# An antibody Fv against a Pseudomonas carrier domain

The surface covered by this antibody Fv was a largely helical face, with adjoining loops, of a carrier domain-containing protein from Pseudomonas. All structures and binding effects described here were computed with a model, not measured.

Target sequence: MAEIWADVLKVERVGLSDDFFELGGHSLLATQLISRIHTGLGIDIPLRLIFEKPQLNEFIQAFASSGLSLTEDGLSDIEKMMNEMAGI

Starting Fv: VH: EVQLVESGGGLVRPGRSLRLSCTVSGFISDEDGMSWVRQAPGKGLEWISFIDGKAFNYTKEYAASVKGRFTISRDDSKNIAYLQMNSLKTEDTAVYYCTRDVIVPTPRGPITVMDVWGQGTTVTVSS VL: DIQMTQSPSSLSASVGDRVTITCRTSQDILRLLAWYQQKPGKAPKLLIFDASRLQTGVPSRFSGSGSGTVFTLTISSLQPEDFAAYYCQQLYSIPLTFGQGTRLEIK

Here is the predicted structure of the unmutated complex.
Amino acid sequence: MAEIWADVLKVERVGLSDDFFELGGHSLLATQLISRIHTGLGIDIPLRLIFEKPQLNEFIQAFASSGLSLTEDGLSDIEKMMNEMAGI
Amino acid sequence: EVQLVESGGGLVRPGRSLRLSCTVSGFISDEDGMSWVRQAPGKGLEWISFIDGKAFNYTKEYAASVKGRFTISRDDSKNIAYLQMNSLKTEDTAVYYCTRDVIVPTPRGPITVMDVWGQGTTVTVSS
Amino acid sequence: DIQMTQSPSSLSASVGDRVTITCRTSQDILRLLAWYQQKPGKAPKLLIFDASRLQTGVPSRFSGSGSGTVFTLTISSLQPEDFAAYYCQQLYSIPLTFGQGTRLEIK
């Protein structure tokens, strides 16, 4: 997840407490972010979620708790992200 | 049907200011953004500014050529967008268009589309 | 900034001809490309978005294709009202740059 944010925002790194909009995000980049998440993880996230939960940790937690329908690969990627968050 | 009408263009000397207005008739969603695009005489199109809708806290962006001199804003209660142009230069001479920027779903996720354009207003910056 | 290069810069064609205009980008923009038509003294009009999707009200003789860095606009059978300038635009990153334009003239 942090790598997708970093690529979309054109920054080197994104930390768990970083805010999408403070890093230079806006709706045009938000639409790319949602598209990249859909393509890379198989997750269909509402566009408004990044506005409501602009910090990376809050964003991840919001869709992880929402009961999203996931592929088996997508579930593995979610577990990987949650493990990385716990290690921070 | 959504229609956009620009106004406020005119002839001004360098260093002066102008404010352009974009009056919207019809419905605009709080997710819809607005842009300004200009076209210098005999030249191509240049995107210059963008303002997000209320749903995205009216976040703003500018092209490097106008950043620090131009300010975009909107008043959704009046259905008007504005472009405040300060410290005008001769190279700012152009027709200025406003656009509605909508979010459209695709199989790969949502995208932005500049789907409705106004007729343009002419700004001439000359000594 | 993403540079957008159209080819040809101008061309002459006859009614009924098939016309292709190419837009090349300096980096991968996925499918985030639009095509516009502009007649003299008029505002640009959206023809194509998402590389290949036809805007409502645009005649089906217009089509778009491509992804990544090379995109095409095709007019399958040129009509008299199609003589105009054509622009591509990327909507991948700020600034949202346009191609330099292609002028299509009647032969």

Numbering runs sequentially along each chain and follows no antibody scheme. Binder residues are marked VH or VL. Each mutant was compared with its parent, the best design up to that point. The starting Fv had no reliable pose on the target.

## 1. VH Ile103 to Phe, Ile111 to Thr and Thr112 to Leu

Mutating VH Ile103 to Phe, Ile111 to Thr and Thr112 to Leu was predicted to make the binder neither tighter nor looser. The mutations redistributed hydrophobic bulk along CDR-H3, but the mutant docked no more convincingly than the parent, which was kept.

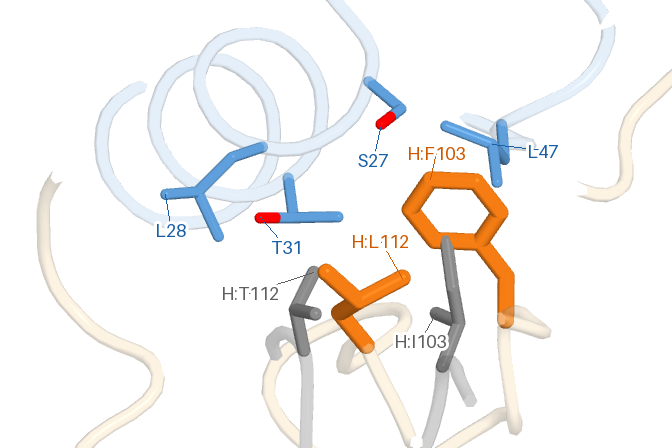
VH Ile103 to Phe and Thr112 to Leu with target Ser27, Leu28, Thr31 and Leu47, showing old side chains in gray, new ones in orange and target residues in blue. Dashes in these pictures mark polar contacts in a single prediction; some don't hold up in repeat predictions, and the text doesn't count them.

## 2. VH Asp52 to Tyr, VH Arg108 to Phe and VL Tyr92 to Pro

With VH Asp52 to Tyr, VH Arg108 to Phe and VL Tyr92 to Pro, the target was expected to find the Fv a looser partner. Aromatic rings replaced charges in CDR-H2 and CDR-H3, and proline constrained CDR-L3. No dependable pose emerged to explain the loss, and the mutant was dropped.

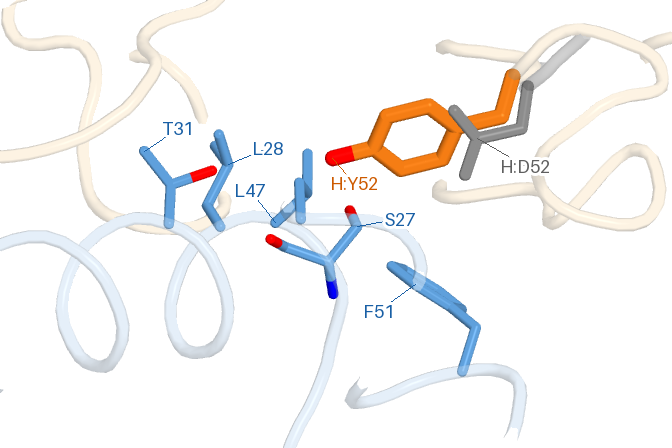
VH Asp52 to Tyr with target Ser27, Leu28, Thr31, Leu47 and Phe51, the old binder laid onto the new pose.

## 3. VH Arg108 to Lys

The binder bearing VH Arg108 to Lys was predicted to stick about as well as the parent. This conservative CDR-H3 swap preserved the positive charge and left the pose unresolved. Arginine stayed.

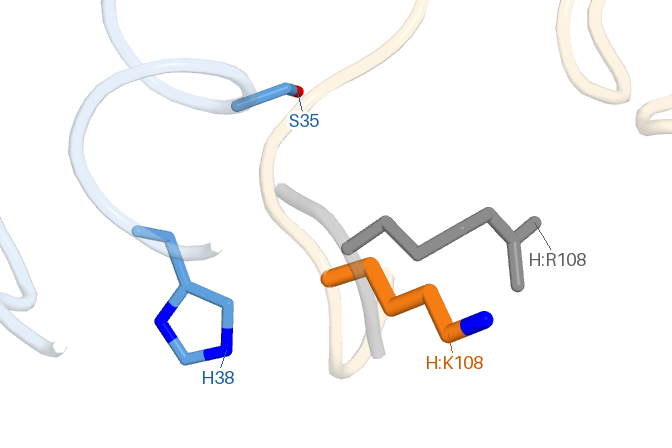
VH Arg108 to Lys with target Ser35 and His38.

## 4. VH Pro107 to Arg and Pro110 to Asp

In silico, VH Pro107 to Arg with Pro110 to Asp lowered affinity. Trading prolines for charged residues may have loosened CDR-H3, though without a trustworthy pose this remained a guess. Both prolines were kept.

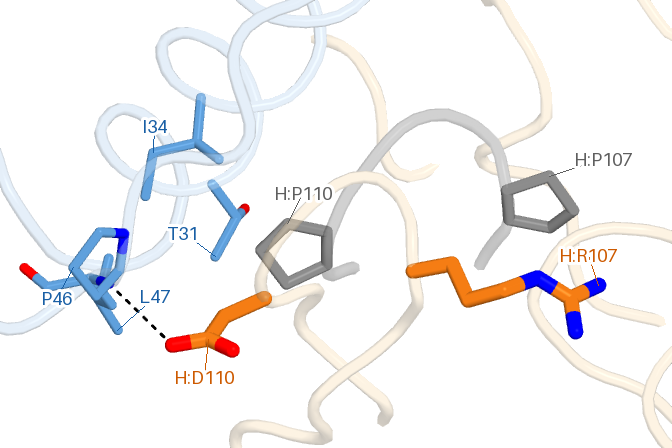
VH Pro110 to Asp and Pro107 to Arg with target Thr31, Ile34, Pro46 and Leu47.

## 5. VH Asp52 to Asn and VL Tyr92 to Trp

For the mutant combining VH Asp52 to Asn and VL Tyr92 to Trp, predicted binding was impaired. It removed a charge from CDR-H2 and enlarged a ring in CDR-L3. Its placement was too uncertain to assign blame, and neither mutation was retained.

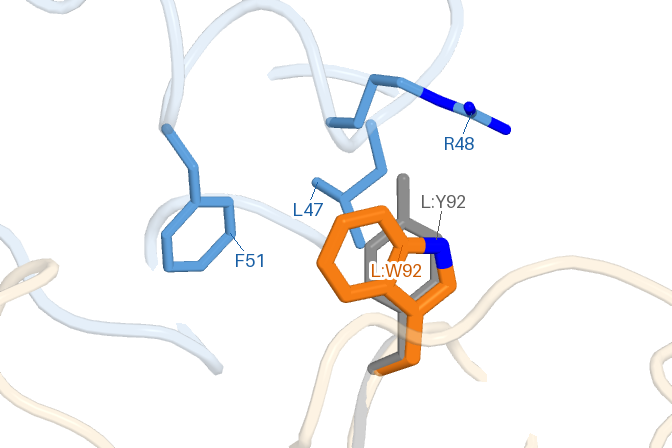
VL Tyr92 to Trp with target Leu47, Arg48 and Phe51, the old binder laid onto the new pose.

## 6. VL Ile94 to Phe

VL Ile94 to Phe came out far ahead of the parent in predicted binding. A well-defined pose appeared, with the new CDR-L3 ring resting against target His26 and Leu28. A broad, flat side chain can cover both an imidazole and a leucine, which probably anchored the Fv where the shorter, branched isoleucine had not. This mutant became the parent.

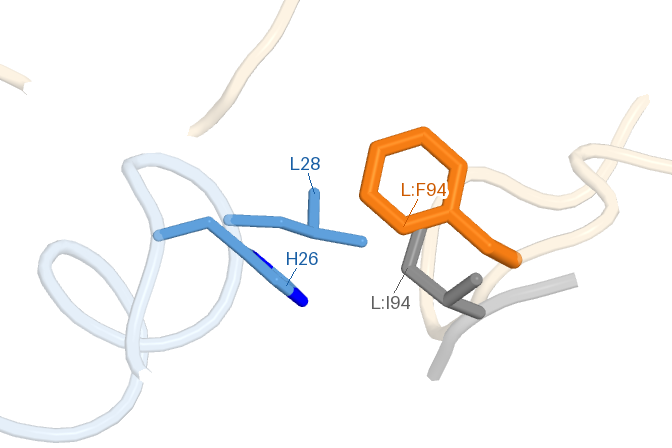
VL Ile94 to Phe with target His26 and Leu28.

## 7. VL Tyr92 to Asn

VL Tyr92 to Asn likely left the binder neither tighter nor looser, according to the model. The tyrosine had lain against target Gln32 and hydrogen-bonded to it through its own backbone. Asparagine gave up the packing but kept the bond, suggesting that the ring added little. The parent was unchanged.

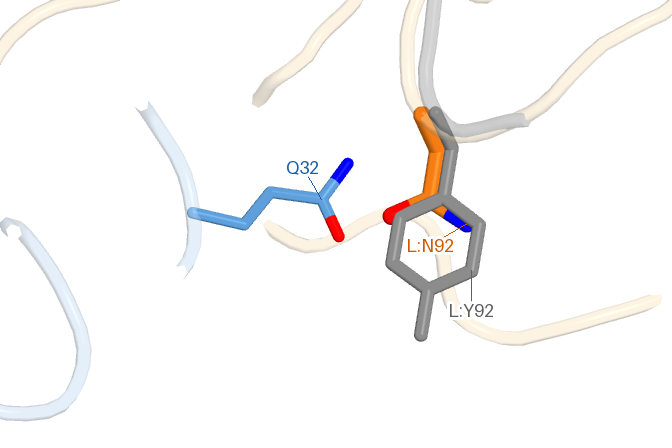
VL Tyr92 to Asn with target Gln32.

## 8. VH Arg108 to Tyr, VL Tyr92 to His and VL Phe94 to Leu

Given VH Arg108 to Tyr, VL Tyr92 to His and VL Phe94 to Leu, the Fv was predicted to be a much looser partner. The backbone hydrogen bonds from VH 108 to target Ser35 and from VL 92 to target Gln32 survived. VL His92 lost the packing on Gln32, but asparagine had done so harmlessly.

VL Leu94 still touched target His26 and Leu28, and VH Phe50 and Glu61 newly met His26, so the contacts did not account for the drop. The missing ring at VL 94 was a plausible but unisolated cause. The mutant was discarded.

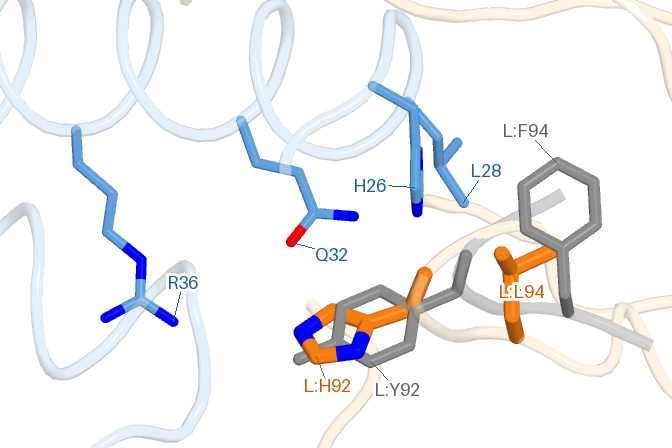
VL Phe94 to Leu and Tyr92 to His with target His26, Leu28, Gln32 and Arg36.

## 9. VH Asp52 to Gln, VL Tyr92 to Asn and VL Phe94 to Asn

The binder bearing VH Asp52 to Gln, VL Tyr92 to Asn and VL Phe94 to Asn was expected to stick far worse than the parent. It no longer had a credible pose. In the parent, VH Asp52 had nestled against target Ser27, hydrogen-bonding to both its side chain and its backbone. Since VL Asn92 alone had been tolerated, the likely causes were disruption of those bonds, loss of the VL 94 ring from target His26 and Leu28, or both. The parent stood.

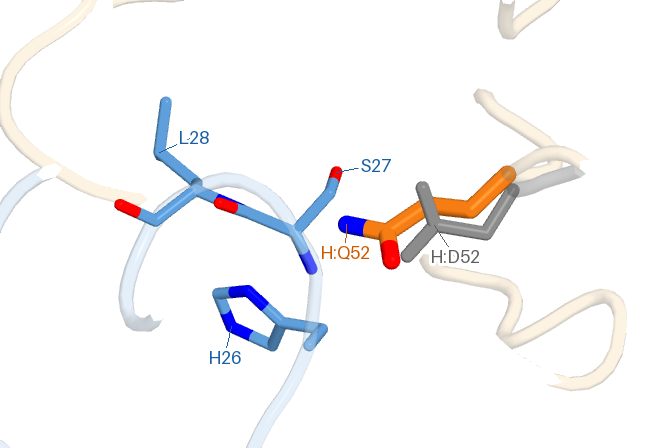
VH Asp52 to Gln with target His26, Ser27 and Leu28, the mutant laid onto the earlier design's pose.

## 10. VH Asp52 to Asn and Thr59 to Asp

In silico, VH Asp52 to Asn with Thr59 to Asp sharply lowered affinity. The pose dissolved even with VL Phe94 present. A carboxylate is well suited to accepting hydrogen bonds from a hydroxyl and a backbone amide, as target Ser27 offered, and neutral asparagine may have been a poor substitute. However, VH Thr59 had packed against target His26, and a charge there could also have hurt. Neither mutation was kept.

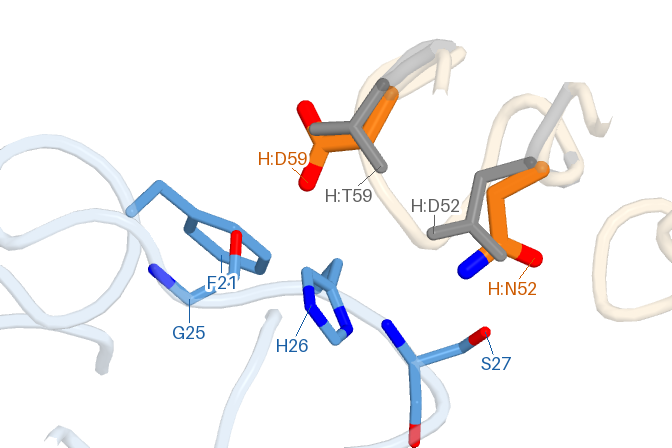
VH Asp52 to Asn and Thr59 to Asp with target Phe21, Gly25, His26 and Ser27, the mutant laid onto the earlier design's pose.

## 11. VH Asn57 to Arg and Pro105 to Glu

For the mutant with VH Asn57 to Arg and Pro105 to Glu, predicted binding was improved. The CDR-H2 asparagine had only grazed target Phe21, whereas the longer arginine lay against that ring and formed a salt bridge with target Asp19. VH 105 made no lasting target contact before or after, so arginine was the likelier contributor. Both mutations passed into the new parent.

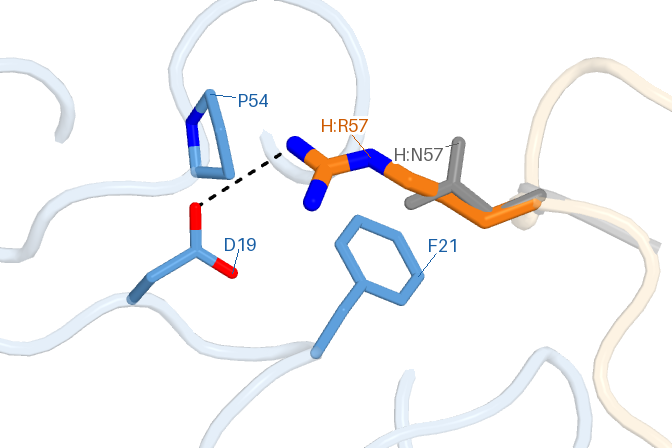
VH Asn57 to Arg with target Asp19, Phe21 and Pro54.

## 12. VH Phe56 to Val, Arg57 to Val and Pro107 to Thr

The combination of VH Phe56 to Val, Arg57 to Val and Pro107 to Thr fell far behind the parent in predicted binding. VH Phe56 had occupied a mostly hydrophobic patch formed by target Phe21, Ser27, Ala30, Leu47 and Phe51. The mutant adopted a different pose, with both valines against target Lys10 and VH Val56 also against target Leu29.

The salt bridge to target Asp19 disappeared, as did the hydrogen bond from the VH 107 backbone to target His38. Valine was probably too small to hold the patch, although the mutations could not be judged separately. All were rejected.

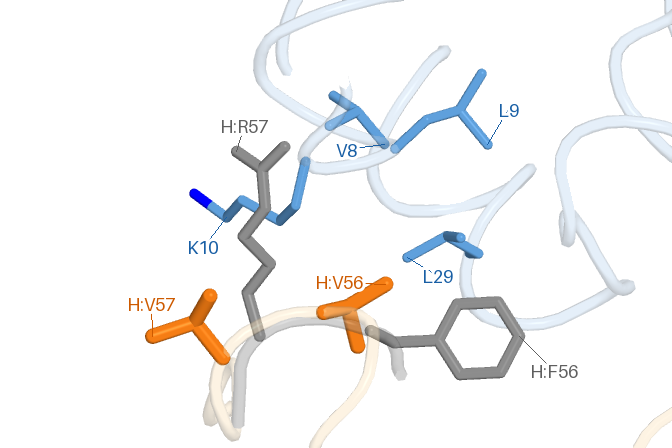
VH Phe56 to Val and Arg57 to Val with target Val8, Leu9, Lys10 and Leu29, the old binder laid onto the new pose.

## 13. VH Ile111 to Leu and VL Ser93 to Asn

VH Ile111 to Leu with VL Ser93 to Asn was predicted to make the binder neither tighter nor looser. Before and after, VH 111 merely brushed target Thr31 and VL 93 skimmed target Leu28. Modest swaps at such marginal positions apparently mattered little, and the parent remained.

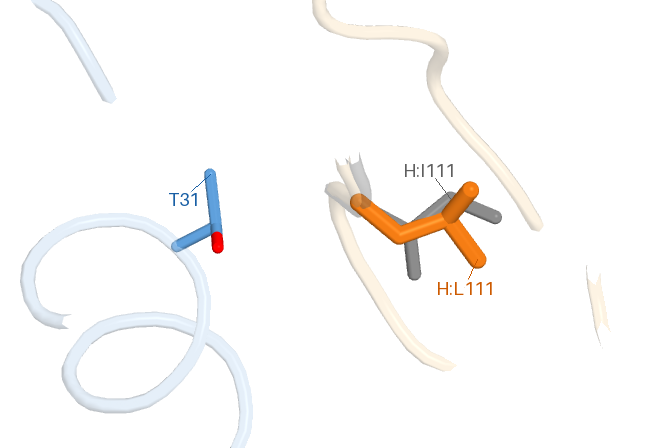
VH Ile111 to Leu with target Thr31.

## 14. VL Tyr92 to Asp and Leu96 to Met

With VL Tyr92 to Asp and Leu96 to Met, the target was expected to find the Fv an essentially unchanged partner. Aspartate lost the packing on target Gln32 but preserved the backbone hydrogen bond. Flexible methionine settled against target Leu28, which leucine had scarcely reached. The effects were either small or offsetting, and neither mutation was adopted.

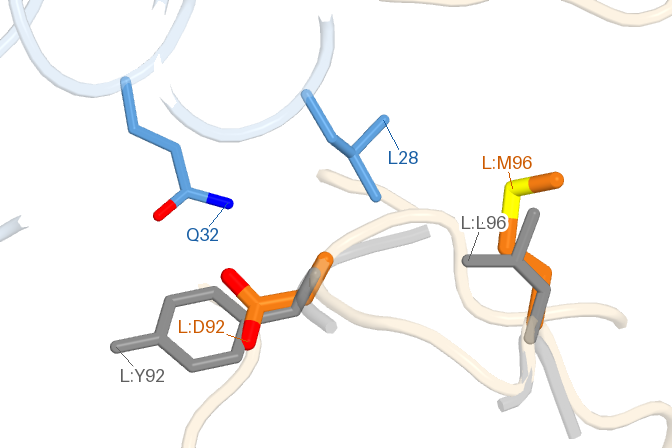
VL Tyr92 to Asp and Leu96 to Met with target Leu28 and Gln32.

## 15. VH Phe56 to Trp, VH Thr112 to Ile and VL Arg31 to Asn

The binder bearing VH Phe56 to Trp, VH Thr112 to Ile and VL Arg31 to Asn was predicted to stick better than the parent. Tryptophan kept the phenylalanine's contacts and extended to target Ile50. VH Ile112 packed against target Ser27 and Leu28, where threonine had made only glancing contact with Leu28 and Thr31. VL 31 had no persistent target contact in either form.

Nearby, VH Arg57 exchanged its salt bridge with target Asp19 for a hydrogen bond to the backbone of target Phe51. VH Ile103 lost its packing on target Thr31, and VH Arg108 its backbone bond to target Ser35. Fuller hydrophobic packing presumably outweighed these losses, though no single mutation could be credited. This mutant became the parent.

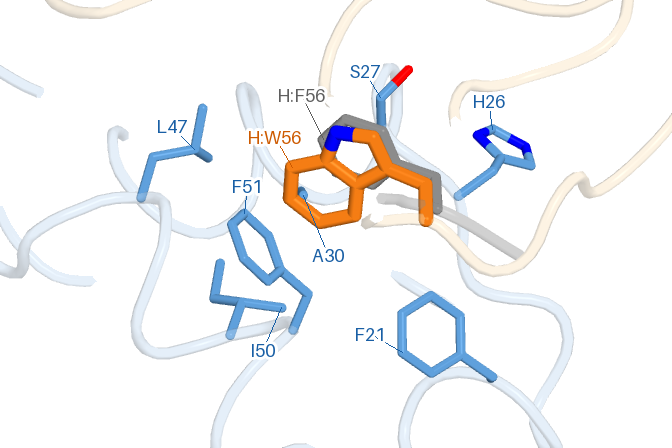
VH Phe56 to Trp with target Phe21, His26, Ser27, Ala30, Leu47, Ile50 and Phe51.

## 16. VH Phe50 to Asp and Asp52 to Trp

In silico, VH Phe50 to Asp with Asp52 to Trp reduced affinity. VH 50 lost its faint contact with target Ser27. VH Trp52 still packed against and hydrogen-bonded to that serine, but the bond to its backbone was gone.

VH Arg57 returned from target Phe51 to Asp19, VH Ile103 regained target Thr31, and VL Tyr92 lost its packing on target Gln32. Every mutant that replaced VH Asp52 had fared worse, which suggested a real preference, although each carried other mutations. The parent was retained.

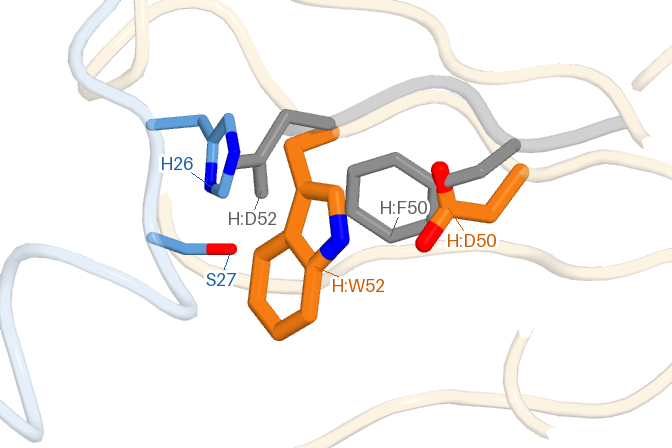
VH Asp52 to Trp and Phe50 to Asp with target His26 and Ser27.

## 17. VH Arg57 to Asn

With VH Arg57 to Asn alone, predicted binding was impaired. Asparagine still packed against target Phe21 but lost the hydrogen bond to the target Phe51 backbone, probably for lack of reach. This isolated a benefit of arginine in a parent that had no salt bridge to target Asp19. Arginine was kept.

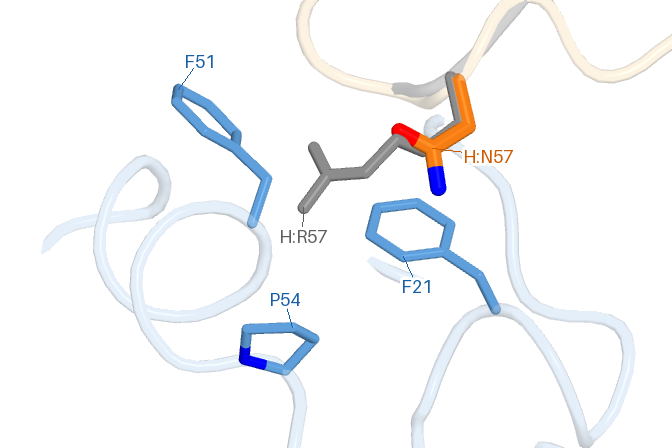
VH Arg57 to Asn with target Phe21, Phe51 and Pro54.

## The resulting design and what the target favors

Mutant 15 was the best overall, with a confidently modelled interface and far better predicted binding than the start. It carried VH Phe56 to Trp, Asn57 to Arg, Pro105 to Glu and Thr112 to Ile, plus VL Arg31 to Asn and Ile94 to Phe.

Final Fv: VH: EVQLVESGGGLVRPGRSLRLSCTVSGFISDEDGMSWVRQAPGKGLEWISFIDGKAWRYTKEYAASVKGRFTISRDDSKNIAYLQMNSLKTEDTAVYYCTRDVIVETPRGPIIVMDVWGQGTTVTVSS VL: DIQMTQSPSSLSASVGDRVTITCRTSQDILNLLAWYQQKPGKAPKLLIFDASRLQTGVPSRFSGSGSGTVFTLTISSLQPEDFAAYYCQQLYSFPLTFGQGTRLEIK

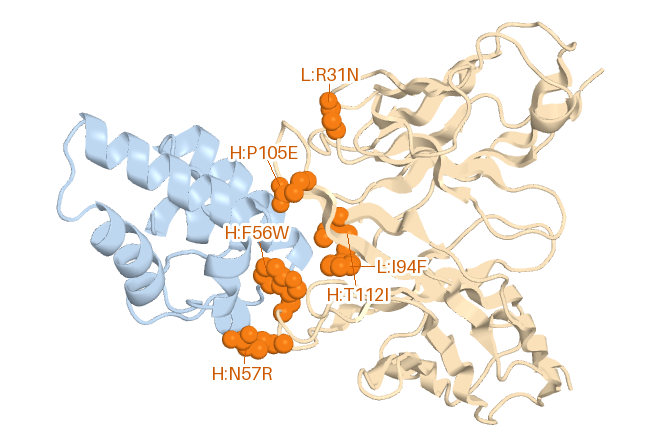
The whole final complex, with the target in pale blue, the binder in pale orange and side chains that differ from the start as orange spheres.

The predictions favored aromatic anchors on both chains: phenylalanine at VL 94 against target His26 and Leu28, and a large ring at VH 56 in the patch around target Phe21, Leu47, Ile50 and Phe51. They also favored aspartate at VH 52 to hydrogen-bond with target Ser27, and arginine at VH 57 to lie along target Phe21 and reach a polar partner.

Hydrophobic CDR-H3 residues supported these anchors, with VH Ile112 on target Ser27 and Leu28, VH Pro110 on target Thr31, Ile34 and Leu47, and VH Ile103 on target Leu47. VH Glu31 and Ala55 flanked target Phe51. VL 92 bonded to target Gln32 through its backbone and tolerated asparagine or aspartate.

Although the evidence came mostly from combined mutations, the predictions argued against replacing VH Asp52 or putting smaller, nonaromatic side chains at VH 56 or VL 94. Shortening VH Arg57 to asparagine was disfavored on its own.